# Walking a nanobody across a tail assembly chaperone

The target is the tail assembly chaperone from Pseudomonas putida.

Target sequence: MRYFKEPETGQIFAYEDETEDSVILPQLVLLTQAEVDDLLSKKHRDEQMGREAVWVAAEMAVVADQLLMHEDGDDMAVTTPEAWKDYRKALRRWVEGAEFFPNQEHRPVRPV

Starting design, a nanobody: EVQLQASGGGLVQAGGSLRLSCAASGSIIVPYQMAWYRQSPGKERELVAKSIYVKTKYADSVKGRFTISNDAAKNTVDLQMNSLKPEDTAVYYCNAVVYYLDDGGVRRADVWGQGTQVTVSS

Predicted complex (target, then binder):
Amino acid sequence: MRYFKEPETGQIFAYEDETEDSVILPQLVLLTQAEVDDLLSKKHRDEQMGREAVWVAAEMAVVADQLLMHEDGDDMAVTTPEAWKDYRKALRRWVEGAEFFPNQEHRPVRPV
Amino acid sequence: EVQLQASGGGLVQAGGSLRLSCAASGSIIVPYQMAWYRQSPGKERELVAKSIYVKTKYADSVKGRFTISNDAAKNTVDLQMNSLKPEDTAVYYCNAVVYYLDDGGVRRADVWGQGTQVTVSS
Repeated sequence: MRYFKEPETGQIFAYEDETEDSVILPQLVLLTQAEVDDLLSKKHRDEQMGREAVWVAAEMAVVADQLLMHEDGDDMAVTTPEAWKDYRKALRRWVEGAEFFPNQEHRPVRPV
Repeated sequence: EVQLQASGGGLVQAGGSLRLSCAASGSIIVPYQMAWYRQSPGKERELVAKSIYVKTKYADSVKGRFTISNDAAKNTVDLQMNSLKPEDTAVYYCNAVVYYLDDGGVRRADVWGQGTQVTVSS
């Protein structure tokens, strides 16, 4: 995969290595390996952060449901309201800057 | 879009065993709860087993004979049915509450699978 930049717009184009040079617009500038590495690293980081934000949103919905079950006296509620509230606080702190973020192995864990 | 598929039904003699499996497909973000229901002809659908996270509940008629469990290797929720009785004859349905991602963000779905027939002969 070869990466090119349109110098006026900054737009990035990617071509398979098998792509003939004649189909690549001549004004595009080939990225260096260092530039490619930086581009892909930033893309990967952004994807990881987005994945974690979506996961947190879904877990927040689980917390909300469990807290409602506790308030209703539903016997399917698990643990205690305080344990779920502590988990919710941990979920709010699972953002960029948190220790080990965005490593899935270190996500907050549901109370038991 | 999330879909459930139940399998493992069949014909068995009284006293026998069957294991039902419920597989989910689609873009599920987090699992939350799973349940098995059953419906006999002329009767209302009834809850058989329910699992929410680490907690399970069973209908009184199946306690001690049926076990709901997760199979992480197959990504399924299973119902092990032992000591089957003719009264257990029914169509069994799996149900799940899951969270998935669509264009509007994280959504809650209450999803039902197609039924699988269990027939217990005397």

Every structure and binding effect described here is computed, not measured, and however plausible remains only a prediction; residues are numbered sequentially along each chain.

## Mutant 1: I28N and I52L

Both replacements are in the binder. I28, in CDR1, has no steady contact with the target. I52, in CDR2, packs against the target's M76. One replacement brings in a polar side chain; the other keeps a nonpolar one of similar size.

The pair is predicted to be advantageous, so N28 and L52 are carried forward. The pose shifts: N28 now rests against the target's R51, while L52 loses M76. Elsewhere, Y32 gains A61 and Y53 gains V62, but P31's backbone hydrogen bond to R110 is lost. A likely reason is that polar asparagine suits a place beside a charged arginine, though the two replacements are not separated.

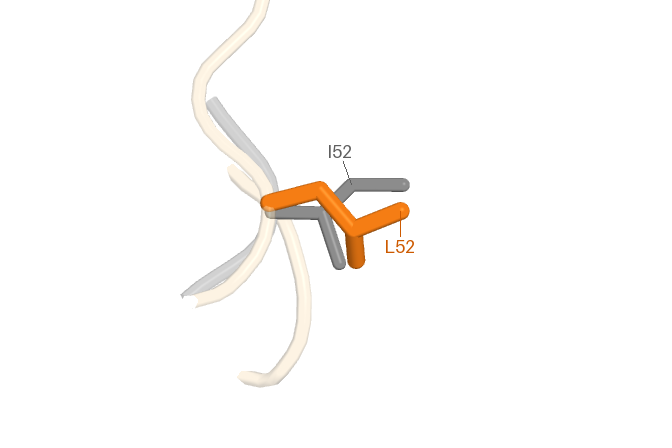
I52L in close-up, with the old side chain gray and the new one orange, the old binder laid onto the new pose; target residues would be blue, but none is close enough to be drawn. In every panel, a dashed line is a polar contact in that particular model; the description keeps to bonds found in a majority of the models.

## Mutant 2: Y53K and L101G

In the incumbent, Y53 of CDR2 packs against the target's V62 and Q66. L101 of CDR3 touches G50 and V54. The replacements put a positive charge at 53 and remove the side chain at 101.

This mutant scores above the incumbent, and K53 and G101 are kept. K53 forms a salt bridge with the target's E59, but also lies along R110, whose charge is the same as its own. G101 has only a slight contact with V54. The binder's V54 gains Q66, W84 and V112 of the target, while N28 loses R51. The attraction between K53 and E59 may help, with R110 working against it.

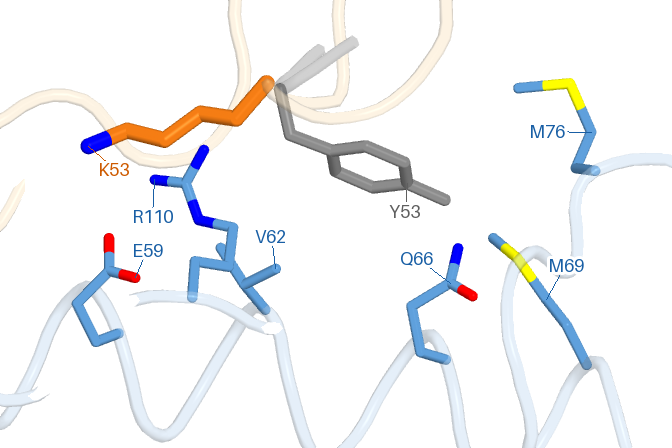
Y53K, with the target's E59, V62, Q66, M69, M76 and R110.

## Mutant 3: Y99V, G101A and V106E

All three replacements are in CDR3. Y99 packs on a run of small target residues, A57, A58 and A61. G101 only just reaches V54. V106 sits against A53 and V54. The mutant trades an aromatic ring for a smaller side chain, adds a methyl group, and introduces a negative charge.

Predicted binding is greatly reduced, and the incumbent stays. The model offers no pose reliable enough for new contacts to be read. One plausible inference is that charged E106 is poorly suited to nonpolar A53 and V54, but any of the three could be responsible.

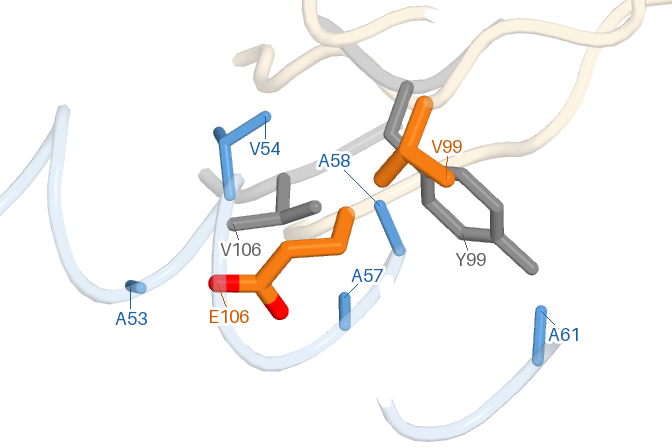
Y99V and V106E, with the target's A53, V54, A57, A58 and A61.

## Mutant 4: Y32K, V54Q and K55Y

Y32 in CDR1 packs on the target's A61, V62 and D65. In CDR2, the binder's V54 touches Q66, V78, W84, R110 and V112, while K55 packs on M76 and its side chain hydrogen-bonds to the backbone of D75.

The combination is expected to reduce affinity by a wide margin, so none of it is kept. With no trustworthy pose, the fate of those contacts is unknown. Polar Q54 may be a poor substitute for valine near V78, W84 and V112; the other two replacements remain equally open to suspicion.

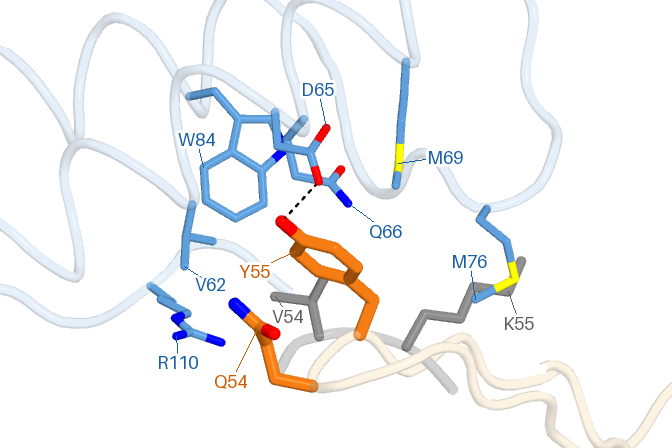
V54Q and K55Y, with the target's V62, D65, Q66, M69, M76, W84 and R110.

## Mutant 5: Y32W and K55H

The same Y32, against A61, V62 and D65, now becomes a larger aromatic residue. K55, with its contacts to M76 and the backbone of D75, becomes histidine.

This mutant scores far below the incumbent, which remains unchanged. Again the model settles on no dependable pose. Tryptophan keeps the aromatic character but is bulkier, so size may be the difficulty at 32. The loss of lysine at 55 could matter just as much.

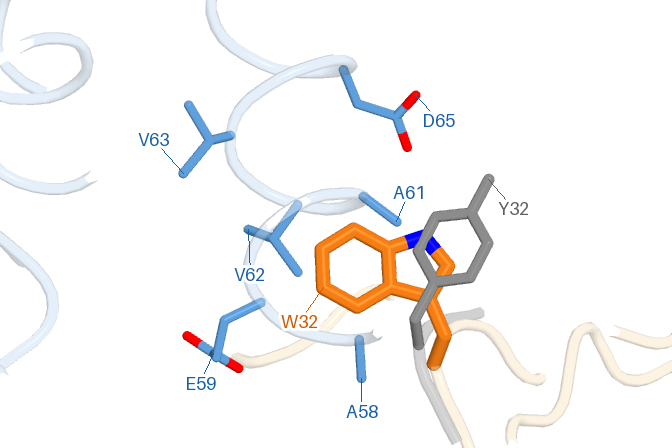
Y32W, laid onto the earlier design's pose, with the target's A58, E59, A61, V62, V63 and D65.

## Mutant 6: N28I, L52I and K53Y

These replacements restore the starting residues at three positions. In the incumbent, N28 packs on the target's V54 and L52 on M76. K53 pairs with E59 while lying against R110.

The mutant is predicted to be damaging, and the incumbent holds its place. I28 has no steady contact. I52 touches M69 as well as M76, and Y53 packs on V78, W84 and R110, with a side-chain hydrogen bond to the backbone of P111. The pose shifts, and Y32 loses A61. Losing the charge pair with E59 may contribute, but the contacts gained make the decline hard to explain fully.

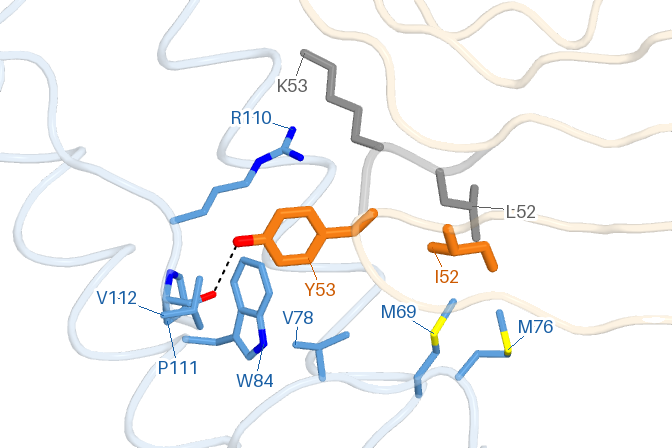
L52I and K53Y, with the target's M69, M76, V78, W84, R110, P111 and V112.

## Mutant 7: V54P and Y99F

The binder's V54 has its broad set of contacts: Q66, V78, W84, R110 and V112. Y99 packs on A57, A58 and A61. Proline takes the first position; at the second, the aromatic ring stays but its hydroxyl goes.

Predicted binding is improved, and P54 and F99 join the incumbent. P54 keeps only V78 of its former contacts, while F99 keeps all three alanines. K53 also loses its salt bridge with E59. The contact list alone doesn't account for the gain; perhaps the less polar ring of F99 suits the alanines better.

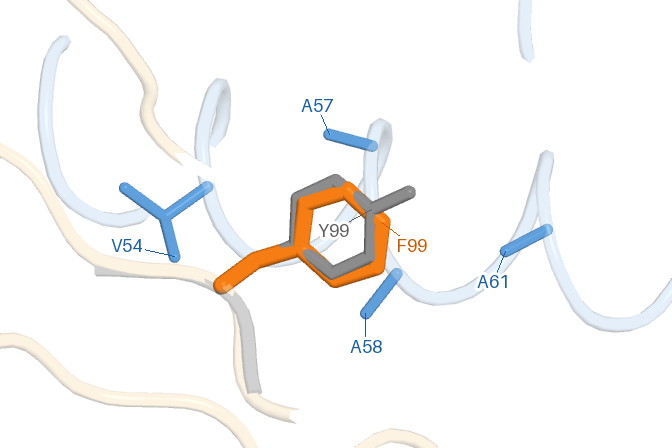
Y99F, with the target's V54, A57, A58 and A61.

## Mutant 8: V30I, Y32F and K53Y

V30 in CDR1 packs on the target's V54, W55 and A58. Y32 touches A61 and V62. K53 now has a hydrogen bond from its backbone to R110. The replacements enlarge one nonpolar side chain, remove a hydroxyl, and exchange a charge for an aromatic ring.

The trio scores above the incumbent, and I30, F32 and Y53 are carried forward. I30 keeps its three contacts and F32 adds D65. Y53 packs on V62, Q66, V78, W84 and R110. P54 gains M76, though K55 loses V78 and its hydrogen bond to the backbone of D75. Y53's aromatic surface plausibly suits nonpolar V62 and V78 and aromatic W84. K53Y was also part of mutant 6, which lost, so its value may depend on its surroundings.

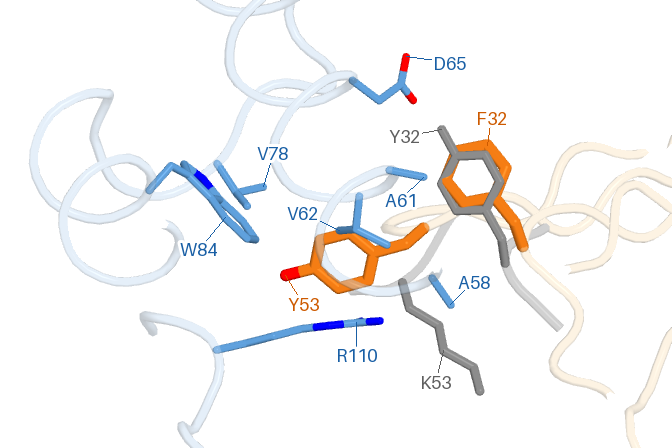
Y32F and K53Y, with the target's A58, A61, V62, D65, V78, W84 and R110.

## Mutant 9: F32M and V106D

F32 packs on the target's A61, V62 and D65, and V106 on A53 and V54. Methionine is nonpolar but has no ring; aspartate is negatively charged.

A large loss of affinity is expected, and both replacements are dropped. The new contacts cannot be read with confidence. As with V106E, a charge facing nonpolar A53 and V54 is a reasonable suspect, although the missing ring at 32 may also count.

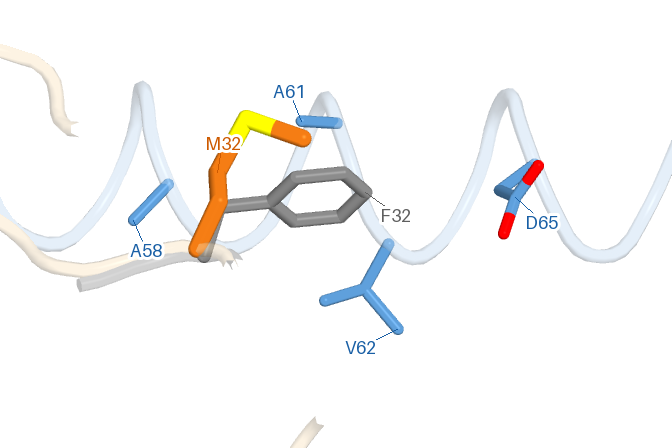
F32M, laid onto the earlier design's pose, with the target's A58, A61, V62 and D65.

## Mutant 10: P54Y and Y100L

P54 packs on the target's M76 and V78. Y100, in CDR3, makes only marginal contact with V54. Here position 54 receives a large aromatic side chain, and position 100 loses one.

Predicted binding falls far below the incumbent's, so P54 and Y100 stay. Y54 touches V78 and W84 but not M76; L100 still only grazes V54. Meanwhile Y53 lets go of V78 and W84, gaining packing and a hydrogen bond with D65. The larger Y54 may be crowding out its neighbor, Y53.

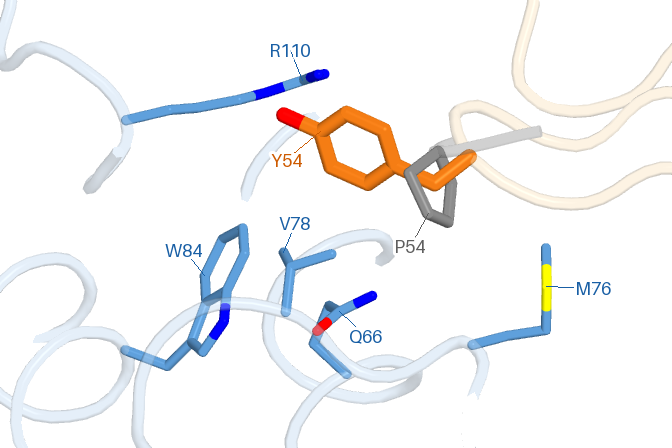
P54Y, with the target's Q66, M76, V78, W84 and R110.

## Mutant 11: Q33R and G105K

Neither Q33 in CDR1 nor G105 in CDR3 has a steady target contact. Both replacements introduce a positive charge.

Predicted binding is essentially unchanged, and the incumbent is retained. R33 forms a salt bridge with the target's D65, whereas K105 reaches nothing steadily. L52 and K57 gain M76, but Y53 loses V78. The new charge pair may be offset by changes elsewhere; the contacts can't settle it.

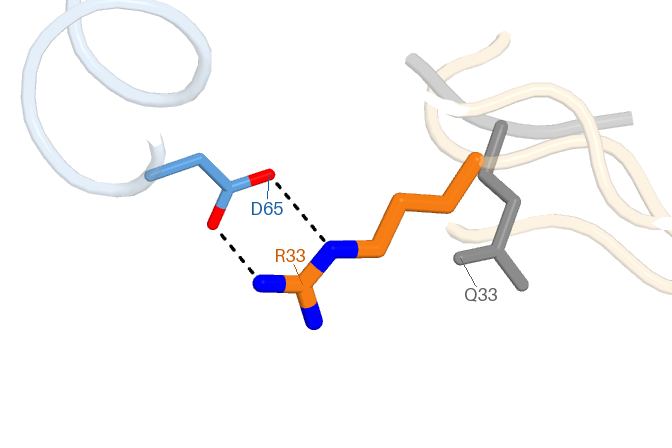
Q33R, with the target's D65.

## Mutant 12: P31L and G105K

P31 in CDR1 has had no steady target contact in the recent incumbents, and G105 has none either. Leucine now replaces the proline, alongside the same lysine at 105.

The pair is predicted to be tolerated, with no clear gain, and is not carried forward. Neither new side chain finds a steady contact, which fits the lack of effect.

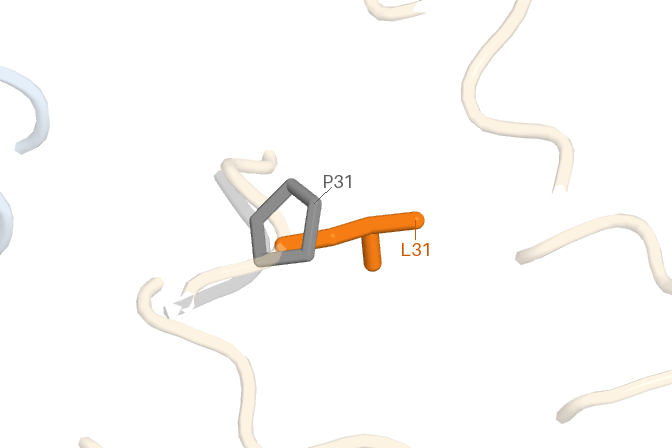
P31L, with no target residue close enough to be drawn.

## Mutant 13: N28I and F99Y

N28 now packs on the target's V54, and its side chain hydrogen-bonds to the backbone of G50. F99 lies on A57, A58 and A61. Both replacements restore starting residues.

Together they are predicted to be strongly damaging, and the incumbent remains. I28 has no steady contact. Y99 keeps A61, adds V62 and a hydrogen bond to D65, but leaves A57 and A58. In the shifted pose, F32 loses A61 and Y53 loses V62. Isoleucine's side chain cannot replace asparagine's hydrogen bond, a likely part of the cost, though F99Y is not cleared.

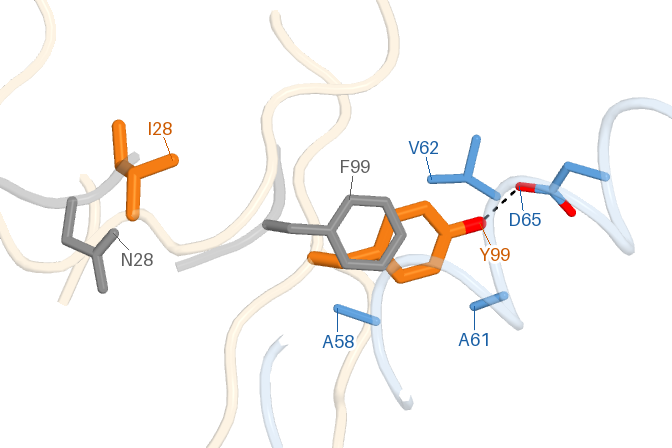
N28I and F99Y, the old binder laid onto the new pose, with the target's A58, A61, V62 and D65.

## Mutant 14: F32Y and P54V

F32 packs on A61, V62 and D65, and P54 on M76 and V78, all in the target. Each position returns to its starting residue.

The mutant scores far below the incumbent, so F32 and P54 remain. Y32 still packs on A61 and V62 and hydrogen-bonds to D65. V54 keeps V78 but loses M76, while K55 regains its hydrogen bond to the backbone of D75. Two added hydrogen bonds accompany a large predicted loss, which the contacts do not explain.

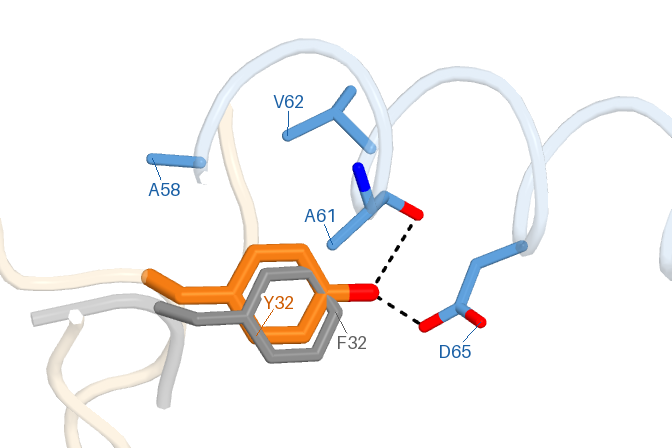
F32Y, with the target's A58, A61, V62 and D65.

## Mutant 15: N28E and Y100T

N28 again has the backbone of G50 and the side chain of V54 as its partners, while Y100 only brushes V54. The replacements are a negatively charged residue and a small polar one.

Affinity is expected to drop sharply, and neither is kept. E28 turns to other target residues, with a hydrogen bond to Q104 and a salt bridge to R107. T100 has no steady contact, and I30 loses W55. The opposite charges of E28 and R107 attract, but that apparently doesn't repay what is lost.

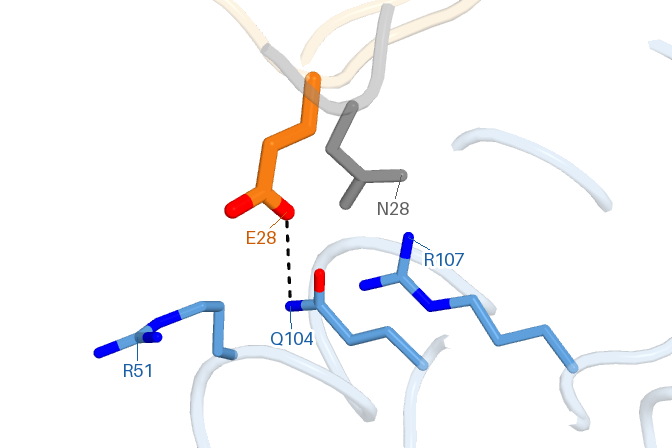
N28E, the old binder laid onto the new pose, with the target's R51, Q104 and R107.

## Mutant 16: N28I, F32Y and P54V

This adds N28I to the pair in mutant 14. The residues replaced have the same contacts as before: N28 with G50 and V54, F32 with A61, V62 and D65, and P54 with M76 and V78.

The result is again predicted to be heavily damaging, leaving the incumbent in place. I28 touches nothing steadily. Y32 packs on V62 and D65, with a hydrogen bond to D65, and V54 reaches only V78. Y53 gains hydrogen bonds to the backbones of R110 and P111 but gives up V62 and Q66. The lost nonpolar packing may outweigh the added polar contacts.

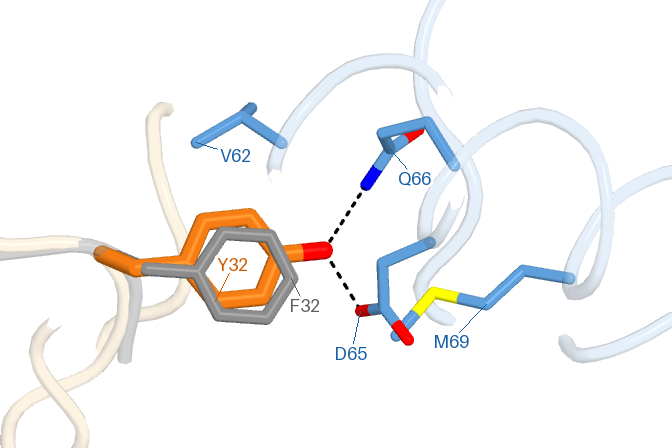
F32Y, the old binder laid onto the new pose, with the target's V62, D65, Q66 and M69.

## Mutant 17: I30L and P54V

I30 packs on the target's V54, W55 and A58; P54 packs on M76 and V78. Leucine is as nonpolar as isoleucine and about the same size, but differently branched.

Predicted binding is far lower, and the incumbent stands. L30 loses V54. The binder's own V54 has just a faint contact with R110, and Y53 exchanges V78, W84 and R110 for D65. Less nonpolar packing may explain the loss, but not which replacement starts it.

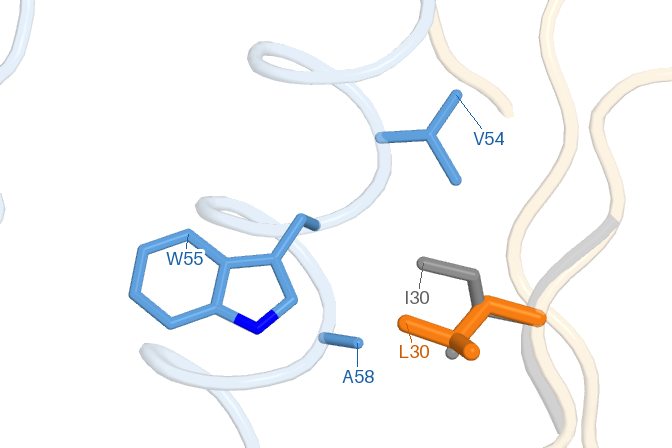
I30L, with the target's V54, W55 and A58.

## Mutant 18: N28L and K55Y

N28 holds the backbone of G50 and packs on V54. K55 packs on the target's M76. A nonpolar side chain replaces the first, an aromatic one the second.

The pair is predicted to be severely damaging, and neither enters the design. No reliable pose emerges. Leucine's side chain cannot form N28's hydrogen bond, which may matter, but K55Y has also accompanied an earlier large loss.

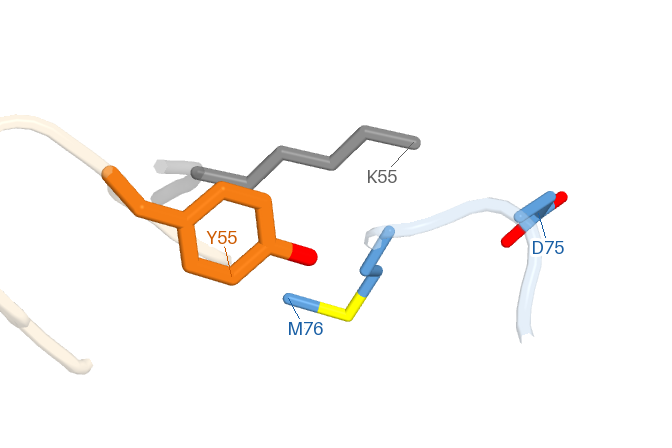
K55Y, laid onto the earlier design's pose, with the target's D75 and M76.

## The final design

The best design is the incumbent set by mutant 8. It differs from the start by I28N, V30I, Y32F, I52L, V54P, Y99F and L101G; position 53 is tyrosine again. It is predicted to bind far better than the start, with moderate confidence in the modelled interface.

Final sequence: EVQLQASGGGLVQAGGSLRLSCAASGSNIIPFQMAWYRQSPGKERELVAKSLYPKTKYADSVKGRFTISNDAAKNTVDLQMNSLKPEDTAVYYCNAVVFYGDDGGVRRADVWGQGTQVTVSS

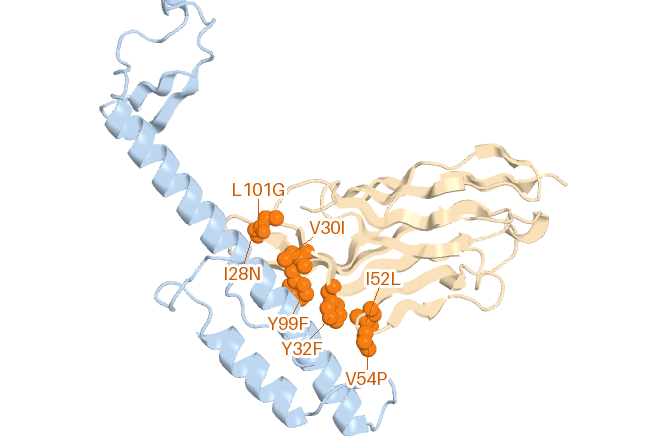
The whole final complex, with the target pale blue, the binder pale orange and the side chains that differ from the start shown as orange spheres.

## What this target wants from a binder

The predictions favor a largely nonpolar surface with a few well-placed polar contacts. F99 on the alanines A57, A58 and A61, and F32 on A61, V62 and D65, carry much of it. At 32, lysine, tryptophan, methionine and a return to tyrosine all appear in mutants with large losses; at 99, so do valine and tyrosine. I30 adds nonpolar packing on V54, W55 and A58, and V106 covers A53 and V54. Acidic residues at 106 are best avoided: both appear in heavily reduced mutants.

Position 28 favors asparagine, which can reach the backbone of G50. Isoleucine, leucine and glutamate there all accompany losses. In CDR2, Y53 spans V62, Q66, V78, W84 and R110, but its benefit seems to depend on context. Proline is favored at 54 over the valine, glutamine and tyrosine tried, and lysine at 55 over histidine and tyrosine. Glycine suits 101 in the best design, while positions 31, 33 and 105 appear tolerant.

These are leanings, not isolated effects, because every mutant combined replacements. The broader lesson is that an extra hydrogen bond or salt bridge is not enough by itself: several mutants gained one and were still predicted to bind much worse.